How can a nanobody grip a surface where greasy side chains lie among charged arginines? That is the problem posed by this site on a PepSY domain-containing protein from Siccirubricoccus. All structures and binding effects here are predicted by computation, not measured in a laboratory.

The target, possibly a single domain of that protein: MRIVLTFLLLLATSALAQEPAWLTPDQVRIVLQARGFTDIEGLERQGNDFVVRQAKRYGTPVRDLRLDAVTGQPREAPLLTEAQAREMLRDRGYTEVTEIGREGDTIHLRAVREGTPTEISIDARTGVVKR

The starting nanobody, numbered sequentially rather than by an antibody scheme: QVQLQESGGGLVQAGGSLRLSCAASGTIFDIDAMGWYRQAPGKEREFVATILYNGITNYADSVKGRFTISRDNAKNTVYLQMNSLKPEDTAVYYCAVSEDVALIFRPGEAYWGQGTQVTVSS

Predicted starting complex, target first:
Amino acid sequence: MRIVLTFLLLLATSALAQEPAWLTPDQVRIVLQARGFTDIEGLERQGNDFVVRQAKRYGTPVRDLRLDAVTGQPREAPLLTEAQAREMLRDRGYTEVTEIGREGDTIHLRAVREGTPTEISIDARTGVVKR
Amino acid sequence: QVQLQESGGGLVQAGGSLRLSCAASGTIFDIDAMGWYRQAPGKEREFVATILYNGITNYADSVKGRFTISRDNAKNTVYLQMNSLKPEDTAVYYCAVSEDVALIFRPGEAYWGQGTQVTVSS
């Protein structure tokens, strides 16, 4: 009976995945750089998060940044300013960027991409471009 | 809505090459990340490669050095050049795109193609 219990405990532990599909630190740096972060210092994993002690986002200092370790998405960060949103769009090939309004955490802009005028919405929390 | 059309799959002998293509079309215009996943019979869908809007790439360890992802932003098309193919590369290959910067796509966070079969015979 004691041997059977020990065997069942071993099966239970082997059935539990101990390593979720977390990004590596190098992958996290790639995601952060693509989101406009530079000068990244103090990057380390804490549980299901990565933390960054300090960085800059489009030139503005950010401290104690926390990101989802699976996706690399920021959990909380200072909202993007209009100036940062313009820099972000320039990095994506937009020109003639003009803010036309802000609604909560959404920045509305008008810009040109490949010669075509368009209206763009950006989530100021994440930097995700929306329609 | 984004519509994805994959092509380039087929049957090839081990050591051979295939090039997959996936064109994205529809009402969305700002695709931040494009990638390829694969699923062998009886297995979970697994990551193959991702390319970001700025050209930065990420590969699964099993394909590094053999597969190359690329994109043509003017055509909203992602490619997967698969060289030195092995029987274990046999799977349905899925194209995926995301409006967010992501290296690993969760099912609800991306648009997915219908898949194309790649079969590598020994």

The binder's Val101, in CDR3, rests against target Val31, Ala34 and Arg35. How does V101F look for binding? Poor; predicted binding deteriorates. Phe101 keeps a backbone hydrogen bond and packing with Arg35 but leaves the other two, suggesting that the ring fits this helix less snugly. The starting design remains the running best.

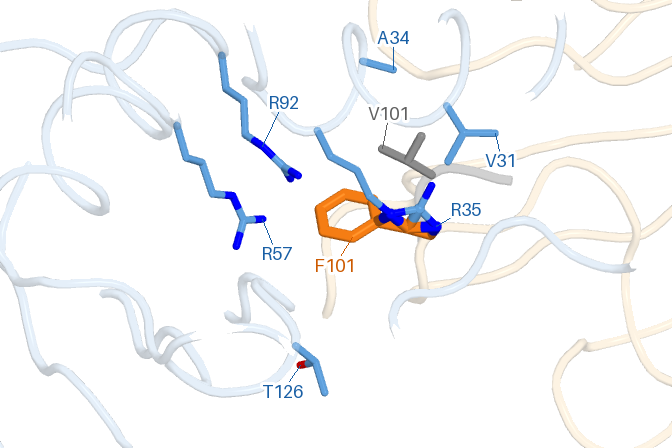
V101F near target Val31, Ala34 and Arg35, with the old side chain gray, the new one orange and target residues blue. Each close-up shows one of several predicted models, with close polar atoms joined by dashes; some don't hold up in repeat predictions, and the text doesn't count them.

Also in CDR3, Leu103 lies on a largely nonpolar target patch: Leu23, Gln27, Ile30 and Val31. Does the L103M mutant bind less well than the running best? No, it is predicted to bind better, and the change is kept. The pose shifts, bringing binder Leu52 onto target Ala34 and binder Tyr53 onto target Asp91. Met103 itself has no stable contact, so the gain may come from this repositioning.

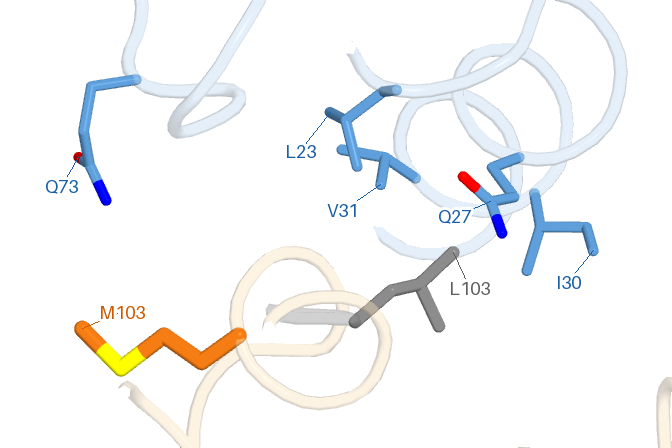
L103M near target Leu23, Gln27, Ile30 and Val31.

Tyr53, in CDR2, now packs against target Asp91 and Arg92. Is the effect of Y53E on predicted affinity positive, negative or null? Negative. Glu53 touches Arg92 without forming a salt bridge. Trading a broad ring for an acid near Asp91 probably costs packing and invites repulsion.

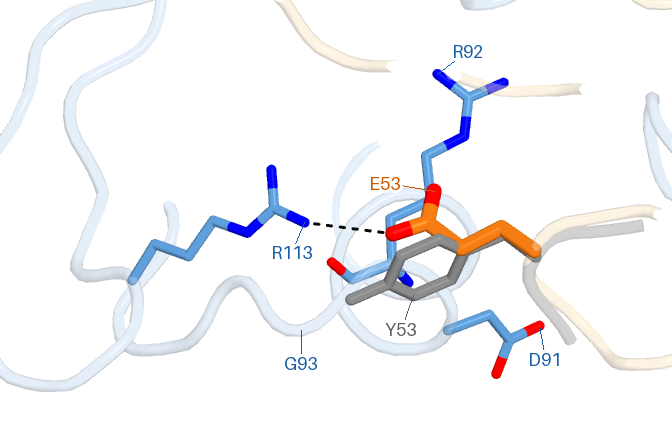
Y53E near target Asp91, Arg92 and Arg113.

In CDR1, Thr27 grazes target Arg131 and Asp32 forms a salt bridge with target Arg92. How does T27Q/D32L look? Unfavorable; modelled binding weakens. The binder's Gln27 finds no lasting partner, Leu32 simply leans on Arg92, and the pose moves. Either change could be responsible.

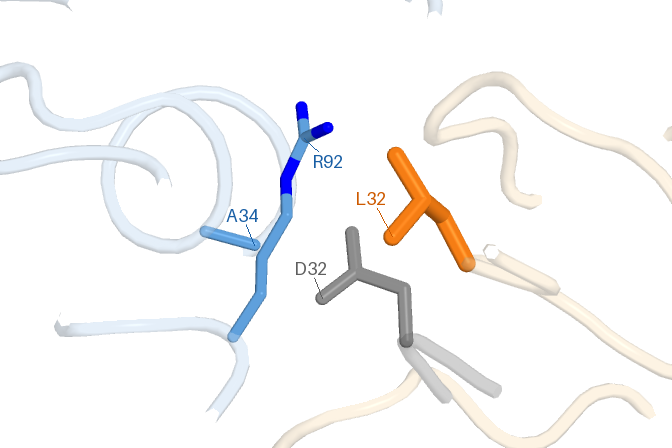
D32L near target Ala34 and Arg92.

Phe29, in CDR1, packs on target Arg131, while Asp100, in CDR3, pairs with target Arg35, hydrogen-bonds to Gln73 and touches Val128. Does F29Y/D100W bind less well than the running best? Yes, far less well in the prediction. No reliable pose emerges. Tryptophan may be too bulky here, but its effect cannot be separated from the tyrosine's.

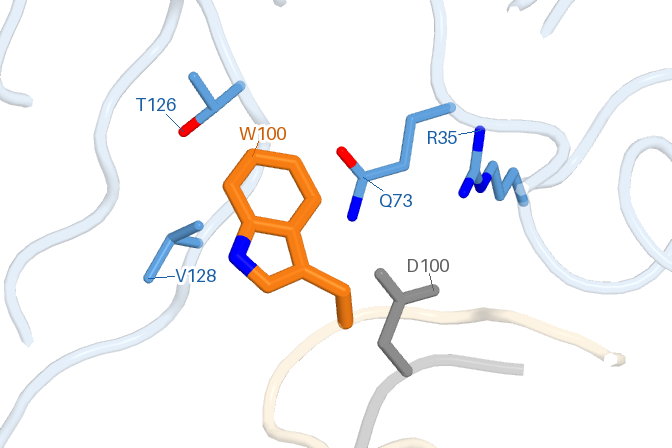
D100W near target Arg35, Gln73 and Val128.

Leu52, in CDR2, contacts target Ile30 and Ala34, and Phe105, in CDR3, covers the patch that Leu103 once occupied. Is the computed effect of L52Q/F105N positive, negative or null? Negative. Gln52 retains only Ala34, and Asn105 makes just a hydrogen bond to target Gln27. Two amides presumably cover this greasy surface poorly.

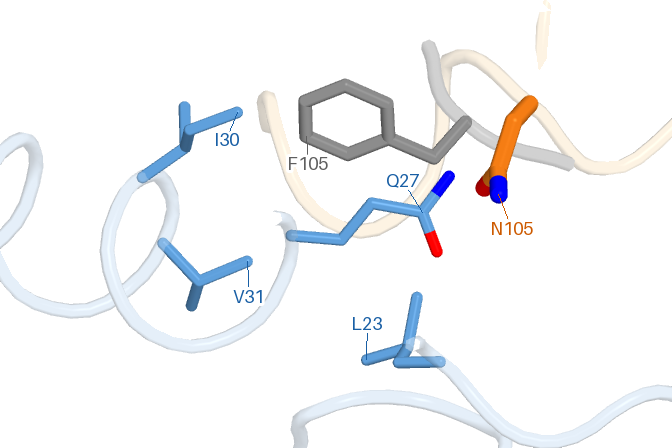
F105N near target Leu23, Gln27, Ile30 and Val31.

The binder's Asp32 and Tyr53 both meet target Arg92, one by charge and one by packing. How does D32E/Y53K look? Very poor; predicted binding falls steeply. Glu32 preserves the salt bridge, whereas Lys53 lands near the positive charge of target Arg113, making repulsion the likelier cause.

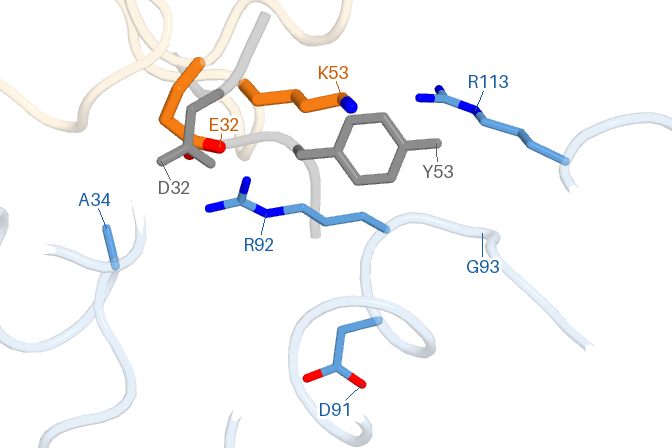
D32E/Y53K near target Asp91, Arg92 and Arg113.

Asp30, in CDR1, pairs with target Arg113, hydrogen-bonds to Tyr94 and touches Val129; binder Tyr53 lies on Asp91 and Arg92. Does D30Y/Y53I bind less well than the running best? No, it is expected to bind about as well. Tyr30 packs on Arg92 and Val129, and Ile53 on Arg92, perhaps offsetting the lost polar bonds. Neither change is kept.

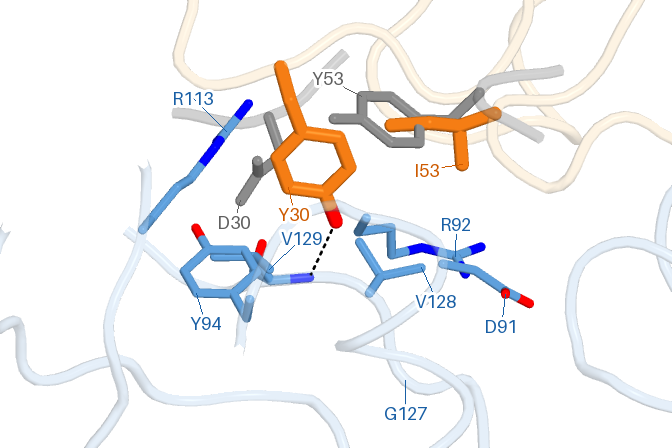
D30Y/Y53I near target Arg92, Tyr94, Arg113 and Val129.

The binder's Asp30 holds target Arg113 and Tyr94, while its Phe105 covers the nonpolar patch. Is the predicted effect of D30S/F105D positive, negative or null? Strongly negative. The model finds no dependable pose. Losing a salt bridge and putting a charge against greasy residues could each contribute.

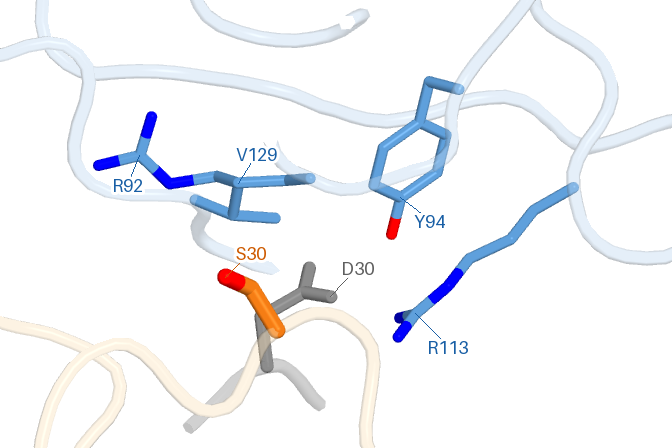
D30S near target Arg92, Tyr94, Arg113 and Val129.

Y53F removes only the hydroxyl from the binder ring lying on target Asp91 and Arg92. How does it look? Unremarkable, with predicted binding about unchanged. Phe53 keeps both contacts, so the hydroxyl seems dispensable. The running best stays as it is.

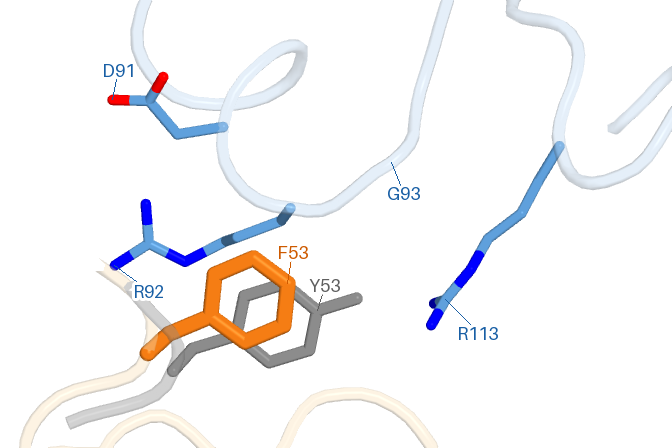
Y53F near target Asp91, Arg92 and Arg113.

F105D alone replaces the binder ring covering target Leu23, Gln27, Ile30 and Val31. Does this mutant bind less well than the running best? Yes, it is computed to bind far less well. Asp105 holds no steady contact, probably because a carboxylate gives up water too reluctantly to lie on hydrocarbon. This change could by itself explain the D30S/F105D result.

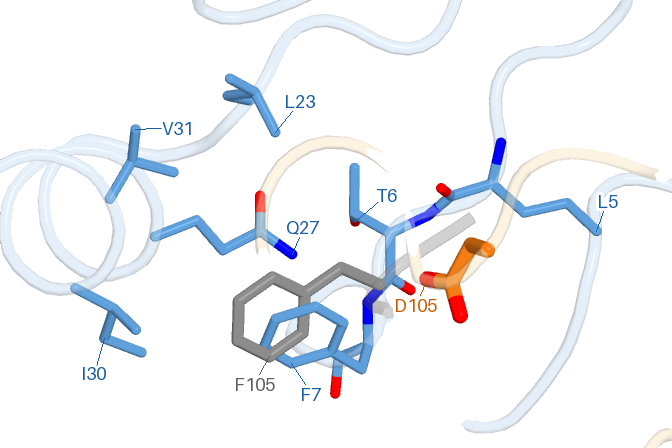
F105D near target Leu23, Gln27, Ile30 and Val31.

D32E/Y53F lengthens the binder acid paired with target Arg92 and trims the ring on Asp91 and Arg92. Is its effect on modelled affinity positive, negative or null? Essentially null, and it is not adopted. Glu32 keeps the salt bridge and Phe53 still packs on Arg92. Since glutamate is tolerated here, lysine was probably the trouble in D32E/Y53K.

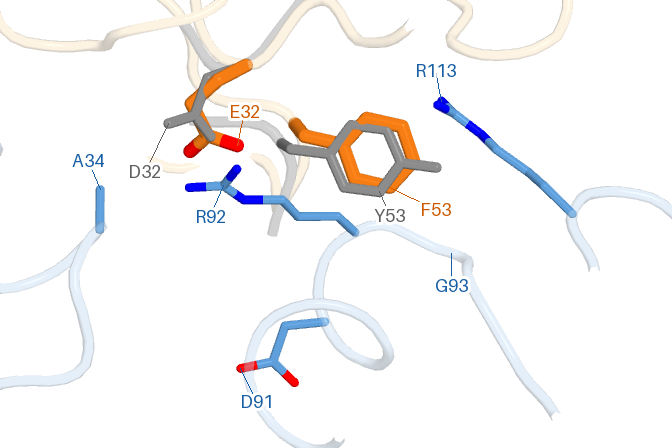
D32E/Y53F near target Asp91, Arg92 and Arg113.

Asn58, in CDR2, touches target Ile30, and binder Asp32 pairs with Arg92. How does D32A/N58F look? Promising: predicted binding improves, and this becomes the running best. Phe58 spreads across target Asp26, Gln27 and Ile30. Ala32 loses contact, but binder Asp30 now pairs with Arg92. Broader packing on the helix is a plausible reason, though neither change is tested alone.

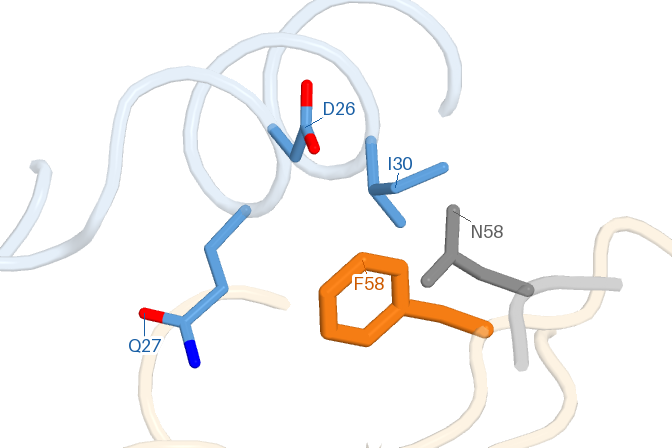
N58F near target Asp26, Gln27 and Ile30.

In CDR3, Phe105 now rests on target Leu23, Gln27 and Val31, and Arg106 on target Val70. Does F105N/R106I bind less well than the running best? Yes, the prediction is much weaker. Asn105 touches Leu23 and hydrogen-bonds to the backbone of target Ala21, while Ile106 only brushes target Thr71. Again a polar residue seems a poor substitute for the ring, although losing the arginine may also matter.

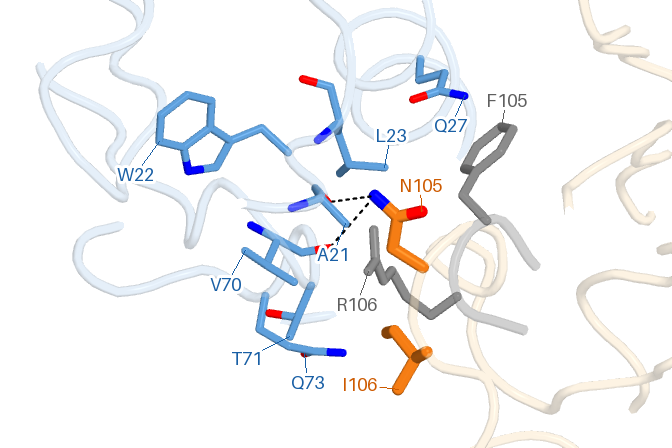
F105N/R106I near target Ala21, Leu23, Val70 and Thr71.

Binder Tyr53 packs on target Asp91 and Arg92 and hydrogen-bonds to the backbone of Ala34; binder Asp100 still engages Arg35, Gln73 and Val128. Is the predicted effect of Y53F/D100V positive, negative or null? Positive, and both changes are kept. Phe53 stays on Arg92, and Val100 touches target Pro74. The pose shifts, and binder Ile28 and Asp30 form backbone hydrogen bonds with target Arg131 and Val129. Y53F was neutral earlier, which hints at valine's role, but the background has since changed.

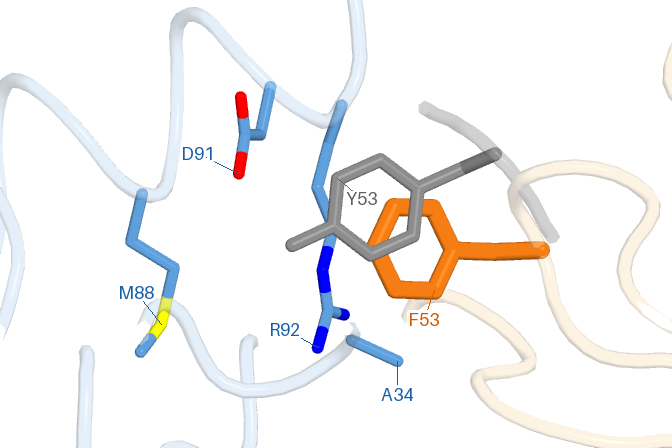
Y53F near target Ala34, Asp91 and Arg92.

The best design overall carries D32A/Y53F/N58F/D100V/L103M and is predicted to bind far better than the start, with a confidently modelled interface: QVQLQESGGGLVQAGGSLRLSCAASGTIFDIAAMGWYRQAPGKEREFVATILFNGITFYADSVKGRFTISRDNAKNTVYLQMNSLKPEDTAVYYCAVSEVVAMIFRPGEAYWGQGTQVTVSS

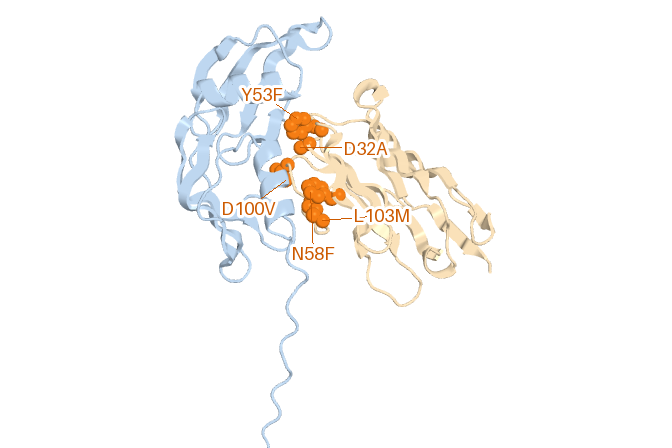
The final complex, with the target pale blue, the binder pale orange and side chains that differ from the start as orange spheres.

What does this target want? The predictions favor nonpolar cover for its Leu23, Gln27, Ile30 and Val31, supplied in the end by binder Ile56, Phe58 and Met103. They also favor keeping Phe105, even though it leaves that patch in the final pose: every mutant with a polar residue there fares worse. Binder position 53 suits an uncharged ring against Arg92, and position 101 prefers valine to phenylalanine beside Arg35.

Around this packing, binder Asp30 pairs with target Arg113 and Arg131, and binder Arg106 with target Asp68. Backbone hydrogen bonds tie CDR1 to target Val129 and Arg131, and CDR3 to Thr71. Not every arginine needs an acid, since the best design does without Asp32 and Asp100. The predictions argue against either charge at binder position 53, against a carboxylate at 105 and, more tentatively, against great bulk at 100.